User: What chemical problem does this site on Prp, the ribosomal processing cysteine protease from Clostridia, pose for a binder?

Reply: The site is largely helical and mixes nonpolar side chains with polar and charged ones. A binder has to cover the greasy parts while leaving any polar group it buries with a partner. Every effect on binding described here is a prediction drawn from modeled structures, not a measurement.

User: The target sequence is: MISADLYLSANEEIIGFEFSGHAFFADSGKDIVCAAASVLATTTVNSLELQLDLHNHYTVDEKSGYLKCMLPKDLSQDKFEKAQIILKTLEIGIKSIELNFSQYIKLSHRRWN

The starting design, a 92-residue minibinder, is: MSLREKLREILEEAKREGDAEKYFRAALELARETEDIDDLAAVDAEGAAAALEFLAEIASGSSGLSIEEVMREFREFNREFRRIFREKKRRQ

Predicted starting complex, target first:
Amino acid sequence: MISADLYLSANEEIIGFEFSGHAFFADSGKDIVCAAASVLATTTVNSLELQLDLHNHYTVDEKSGYLKCMLPKDLSQDKFEKAQIILKTLEIGIKSIELNFSQYIKLSHRRWN
Amino acid sequence: MSLREKLREILEEAKREGDAEKYFRAALELARETEDIDDLAAVDAEGAAAALEFLAEIASGSSGLSIEEVMREFREFNREFRRIFREKKRRQ
Repeated sequence: MISADLYLSANEEIIGFEFSGHAFFADSGKDIVCAAASVLATTTVNSLELQLDLHNHYTVDEKSGYLKCMLPKDLSQDKFEKAQIILKTLEIGIKSIELNFSQYIKLSHRRWN
Repeated sequence: MSLREKLREILEEAKREGDAEKYFRAALELARETEDIDDLAAVDAEGAAAALEFLAEIASGSSGLSIEEVMREFREFNREFRRIFREKKRRQ
């Protein structure tokens, strides 16, 4: 099972995400749900870098099936608002997968302070 | 023909042939030739879309590709694309 965690600010804004669980990267070549989640996570990380010029915003460990991405605390308001659109799109995509494949992926919201 | 149109044509041919490597190799060549940062971002987005389309064909039973082949090619594409992008960004 993949754990997909969205980290929320006190204002319910998405400030980061984490994918974990044995299957995330390790089984993405064997399981269609893991593969789709991996593609969505990868393109989200890339979108933050390519479109918003973020750097050092993520950590990946392919052996343990782990990816974590956190927005920098000092983003301009313009970039922060654009990041919300990108991260909300990720949330929508993962919810869609979870709706039909809940035994393979679980989306959770977590407070981050 | 626009960059996006070129990539879509290549994708349709690669899908017909069951050849994910063909698509991603062509996408990297286009990325190497592209200097506009916004166009480079489009190559990345089209690469993710292509990976999902290959996976959808596998799930529907209409492709001879394996999930492993698609994901191997996508990861190689992602790794090489990031190197190209960062190199071109540094020169600006």

It meets the target through its third and fourth helices and serves as the first reference. What does F74→E do in helix 4?

Reply: It is predicted to destabilize the complex severely. F74 rests against target V39 and T42, whereas the glutamate variant has no reliable placement. A carboxylate probably cannot replace a ring on this partly nonpolar surface.

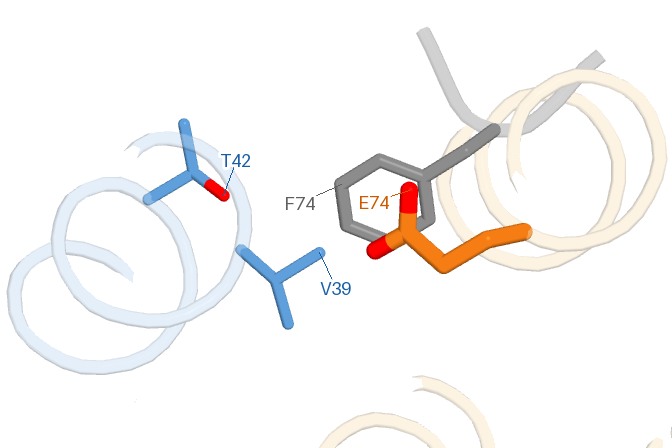
F74→E beside target V39 and T42, with the old side chain gray, the new one orange and target residues blue. Throughout, dashed lines are the polar contacts of just the one model drawn; the text follows the consensus of the predictions, so the two can differ.

User: What about L55→K, in helix 3?

Reply: Predicted binding is greatly reduced. The leucine covers target I32 and A35, and with lysine the binding arrangement becomes uncertain. Neither target side chain can compensate a charge, which may be why.

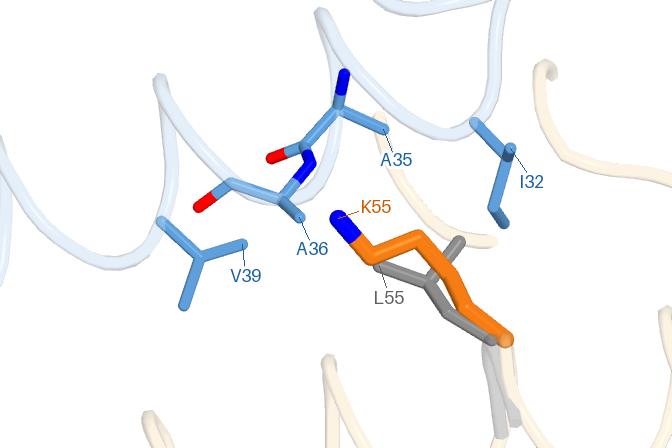
L55→K laid onto the reference pose, near target I32, A35, A36 and V39.

User: And L55→R?

Reply: This variant is expected to be a much weaker binder, again without a trustworthy pose. Arginine too would bring a long, charged side chain to where leucine meets target I32 and A35.

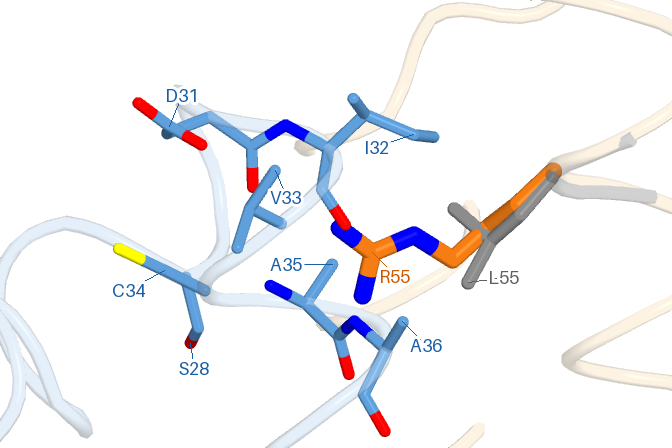
L55→R laid onto the reference pose, near target D31, I32, A35 and A36.

User: How does N78→Y fare in helix 4?

Reply: It is predicted to bind more weakly. N78 touches target T42 and hydrogen-bonds to target N46, while tyrosine merely leans on N46. Binder F74 also loses T42, although binder R82 gains a salt bridge with target E49. The small amide seems to suit this polar spot better.

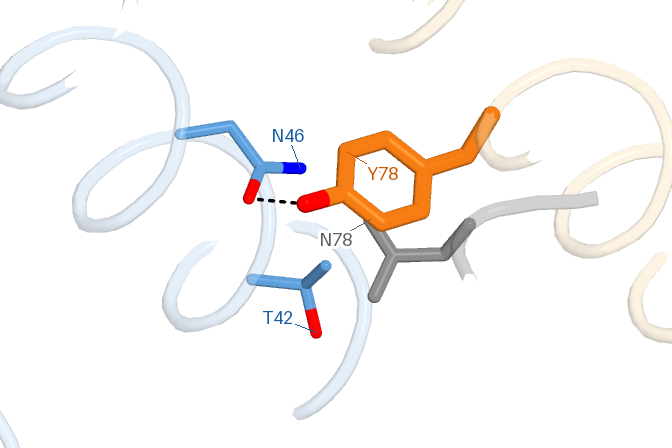
N78→Y with target T42 and N46.

User: What happens with L55→Y?

Reply: Predicted binding drops sharply, and no dependable pose emerges. Tyrosine is uncharged, so charge alone cannot explain this position. Like lysine and arginine, it is longer and more polar than leucine, suggesting that target I32 and A35 favor a compact aliphatic partner.

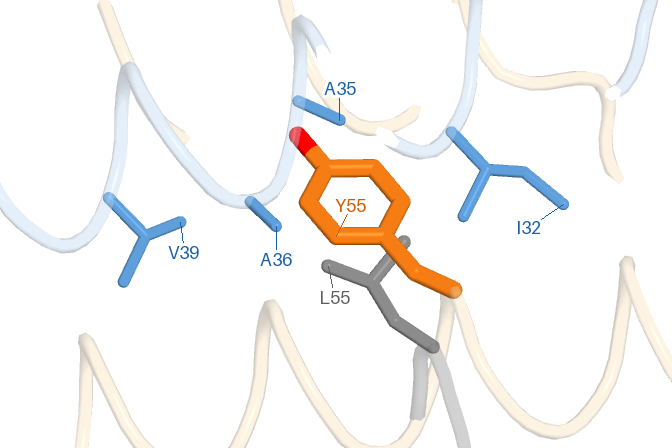
L55→Y with target I32, A35, A36 and V39.

User: What does I67→V do in helix 4?

Reply: It is predicted to stabilize the complex, and this design becomes the reference. Isoleucine contacts target G29, D31 and I32; valine keeps G29 and I32 but trades D31 for K30. The shorter branch may settle more easily here, though the contacts give no clear reason.

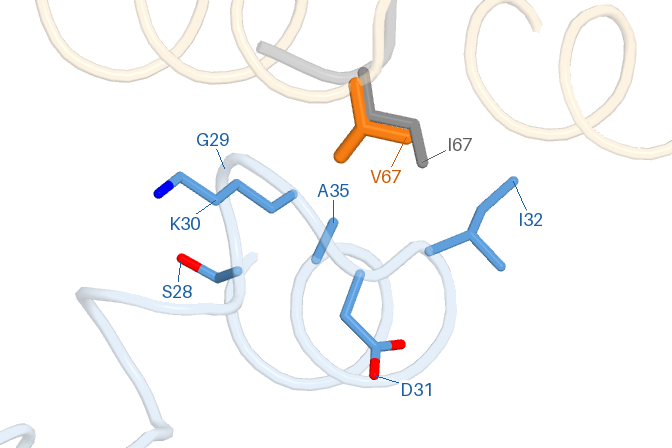
I67→V with target G29, K30, D31 and I32.

User: What comes of A48→L, in helix 3?

Reply: The variant is predicted to bind far more weakly. Alanine sits against target T43, and with leucine the complex cannot be modeled convincingly. There may be no room for the extra carbons.

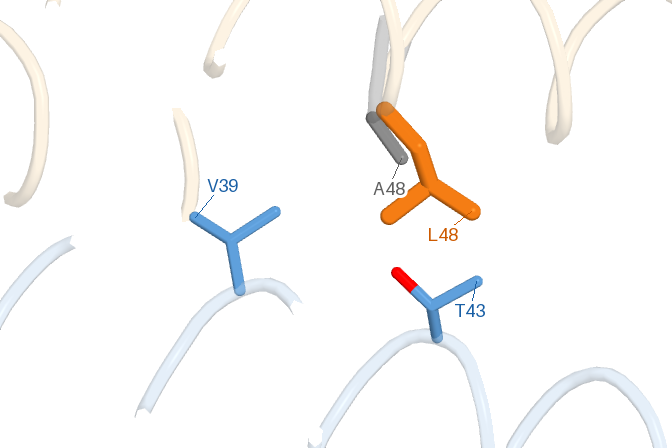
A48→L with target V39 and T43.

User: And A51→M, one helical turn along?

Reply: This change is predicted to destabilize the complex greatly. A51 lies against target V39, and the methionine variant's position is uncertain. Both side chains are nonpolar, so crowding is the likelier cause.

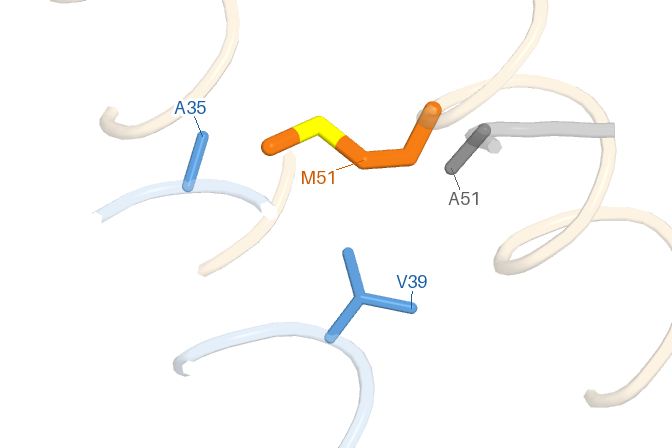
A51→M with target A35 and V39.

User: How about A48→G?

Reply: Predicted binding is improved, so the glycine is carried forward alongside V67. Where alanine presses on target T43, glycine only grazes V39 and T43. Binder M71 loses target G29, and binder R75 loses its hydrogen bond to target S28. Those losses do not explain a gain, but removing the methyl may let the helices sit together more comfortably.

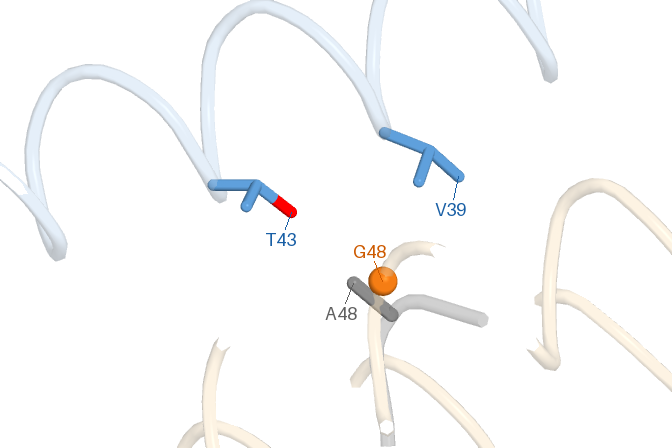
A48→G with target V39 and T43.

User: What does D44→Y do in helix 3?

Reply: Predicted binding is essentially unchanged, and the reference stays. Tyrosine preserves aspartate's contact and hydrogen bond with target N46 and also reaches T43 and L50. Meanwhile, binder R82 loses its hydrogen bond to target Y58, and binder R86 its salt bridge with target E49. The gains and losses may cancel.

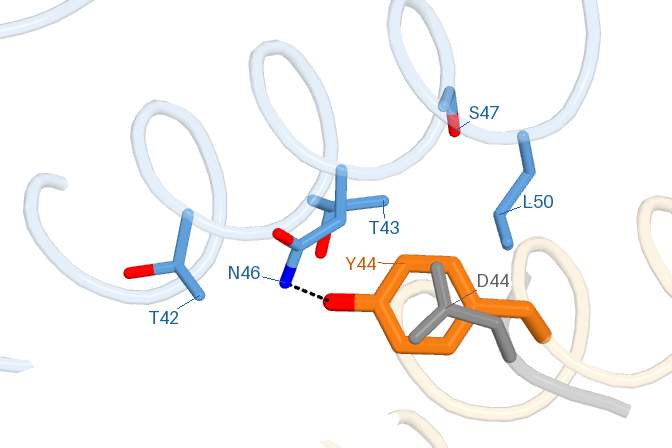
D44→Y with target T43, N46 and L50.

User: And R82→A, in helix 4?

Reply: The result is expected to be a weaker binder. Arginine hydrogen-bonds to target N46 and Y58 and pairs with target E49; alanine makes no lasting contact. Binder D44 also loses its bond to N46, while binder E68 picks up target K30. Arginine's reach and hydrogen-bond donors appear to matter to this polar cluster.

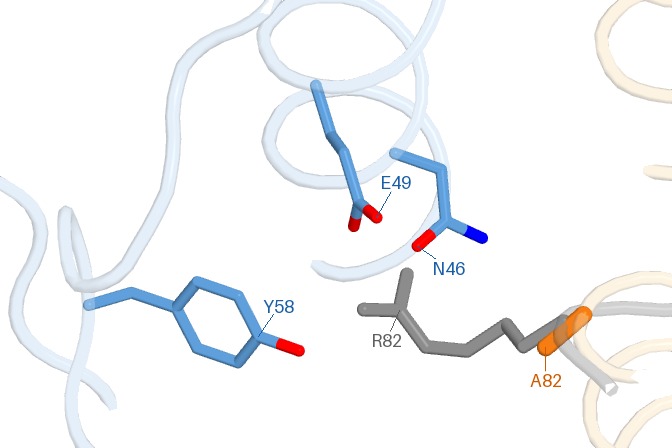
R82→A with target N46, E49 and Y58.

User: What is the effect of D44→N?

Reply: This design is predicted to bind more tightly and takes over as the reference. Asparagine retains the hydrogen bond to target N46 and adds one to the backbone of target T43, although binder R82 loses its salt bridge with E49. An amide can donate to a backbone carbonyl, which a charged aspartate cannot, and that plausibly accounts for the gain.

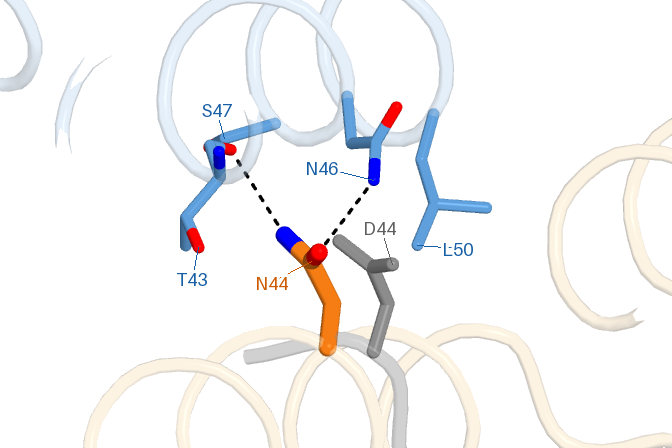
D44→N with target T43, N46, S47 and L50.

User: What if this round makes N44→M?

Reply: Predicted binding is reduced. Methionine touches target N46, S47 and L50 but forms neither of asparagine's hydrogen bonds. Binder I37 and L40 lose target L50, and binder N78 loses T42. In exchange, binder L55 gains I32, F81 gains L50 and R82 regains E49. Nonpolar contact apparently cannot make up for the polar pairing.

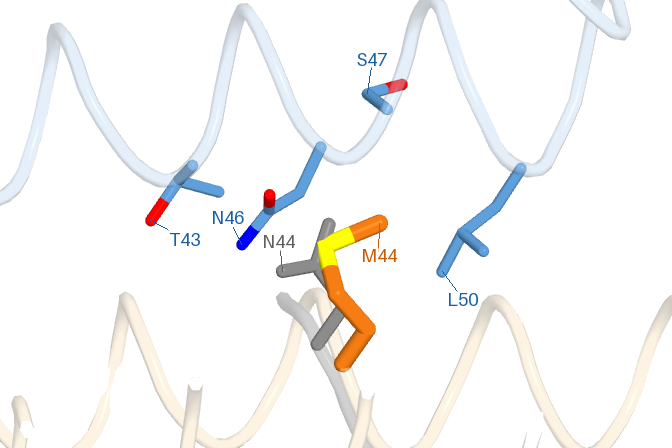
N44→M with target T43, N46, S47 and L50.

User: How does G48→Y turn out?

Reply: It is expected to be a far weaker binder. Unlike glycine, tyrosine presses on target T43 and N46 and hydrogen-bonds to N46. Binder L55 gains I32 and R82 gains E49, but binder N44 loses its bond to the T43 backbone, and binder I37 and L40 come off target L50. The ring probably wedges helix 3 out of place.

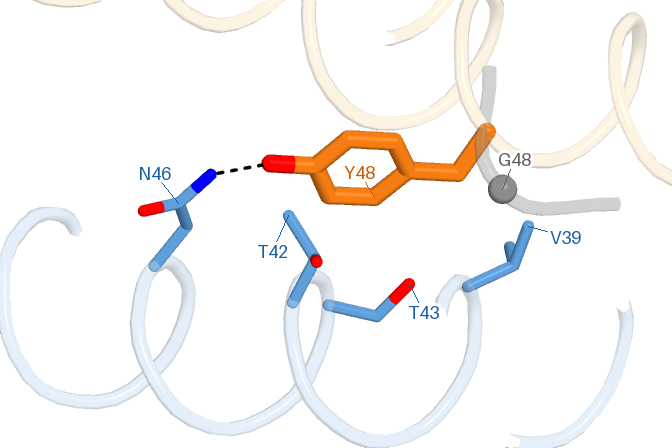
G48→Y with target V39, T42, T43 and N46.

User: What about A41→H, in helix 3?

Reply: It is predicted to destabilize the complex. Alanine contacts target Q51, and histidine keeps that contact while adding L50. The contacts leave the outcome unexplained, though a bulky polar ring may be awkward beside the leucine.

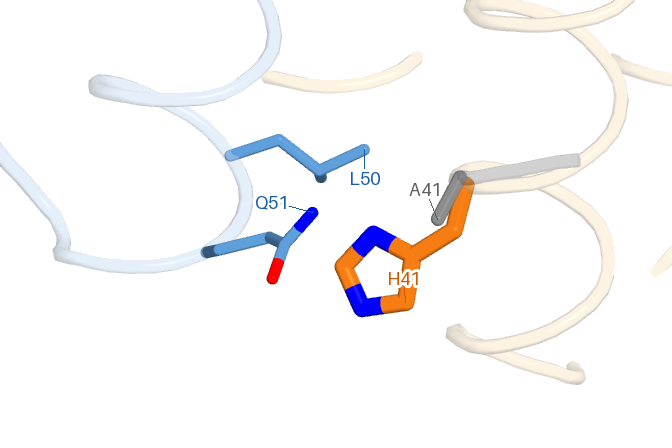
A41→H with target L50 and Q51.

User: And G48→D?

Reply: Predicted binding is greatly reduced. Aspartate turns glycine's light touch into firm contact and a hydrogen bond with target T43. Binder N44 gains target L50, but binder I37 and L40 lose it, and binder A41 loses target Q51. As with leucine and tyrosine, size is the likely problem, perhaps compounded here by burying a charge.

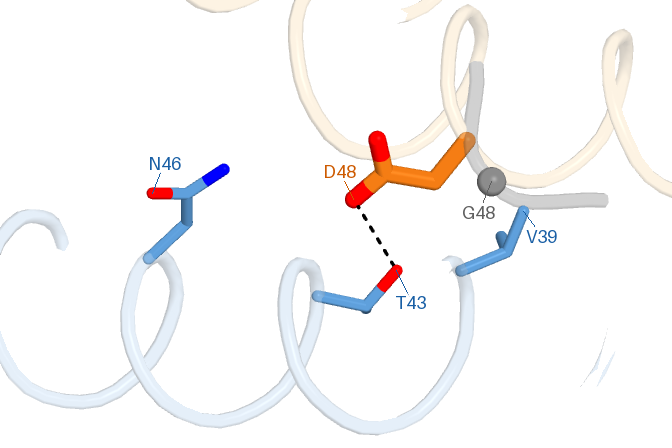
G48→D with target V39, T43 and N46.

User: Which design comes out best overall?

Reply: The one carrying I67→V, A48→G and D44→N. It is predicted to bind far more tightly than the starting design, and its interface is modeled with confidence.

Its sequence is: MSLREKLREILEEAKREGDAEKYFRAALELARETEDIDDLAAVNAEGGAAALEFLAEIASGSSGLSVEEVMREFREFNREFRRIFREKKRRQ

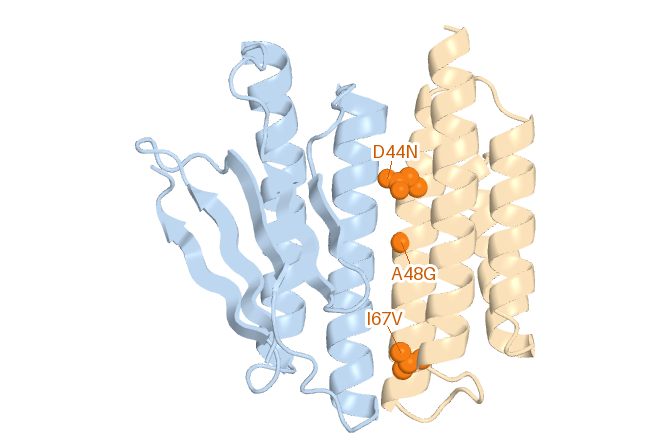
The whole final complex, with the target pale blue, the binder pale orange and the side chains changed from the start shown as orange spheres.

User: So what does this target want from a binder?

Reply: The predictions favor nonpolar cover for the target's stretch from I32 to L40, supplied by binder A51, L52, L55, I58, V67, M71 and F74. Among those tested, they favor alanine at 51, leucine at 55, valine at 67 and phenylalanine at 74. Facing target T43, binder position 48 does best with no side chain at all.

Around target N46, they favor hydrogen bonding from asparagines at binder 44 and 78 and arginine at 82, with N44 also reaching the T43 backbone and R82 reaching target Y58. Farther along, binder A41 meets target Q51, and binder I37, L40 and F85 surround target L50. Binder R86 and K89 pair with target E49 and D53. Of these outer positions, only 41 is tested.

The predictions disfavor charge at binder 55 and 74, extra bulk at 41, 48, 51 and 55, and giving up the hydrogen bonds at 44, 78 and 82. Here, a side chain that touches more of the target often fares worse than a small one that fits.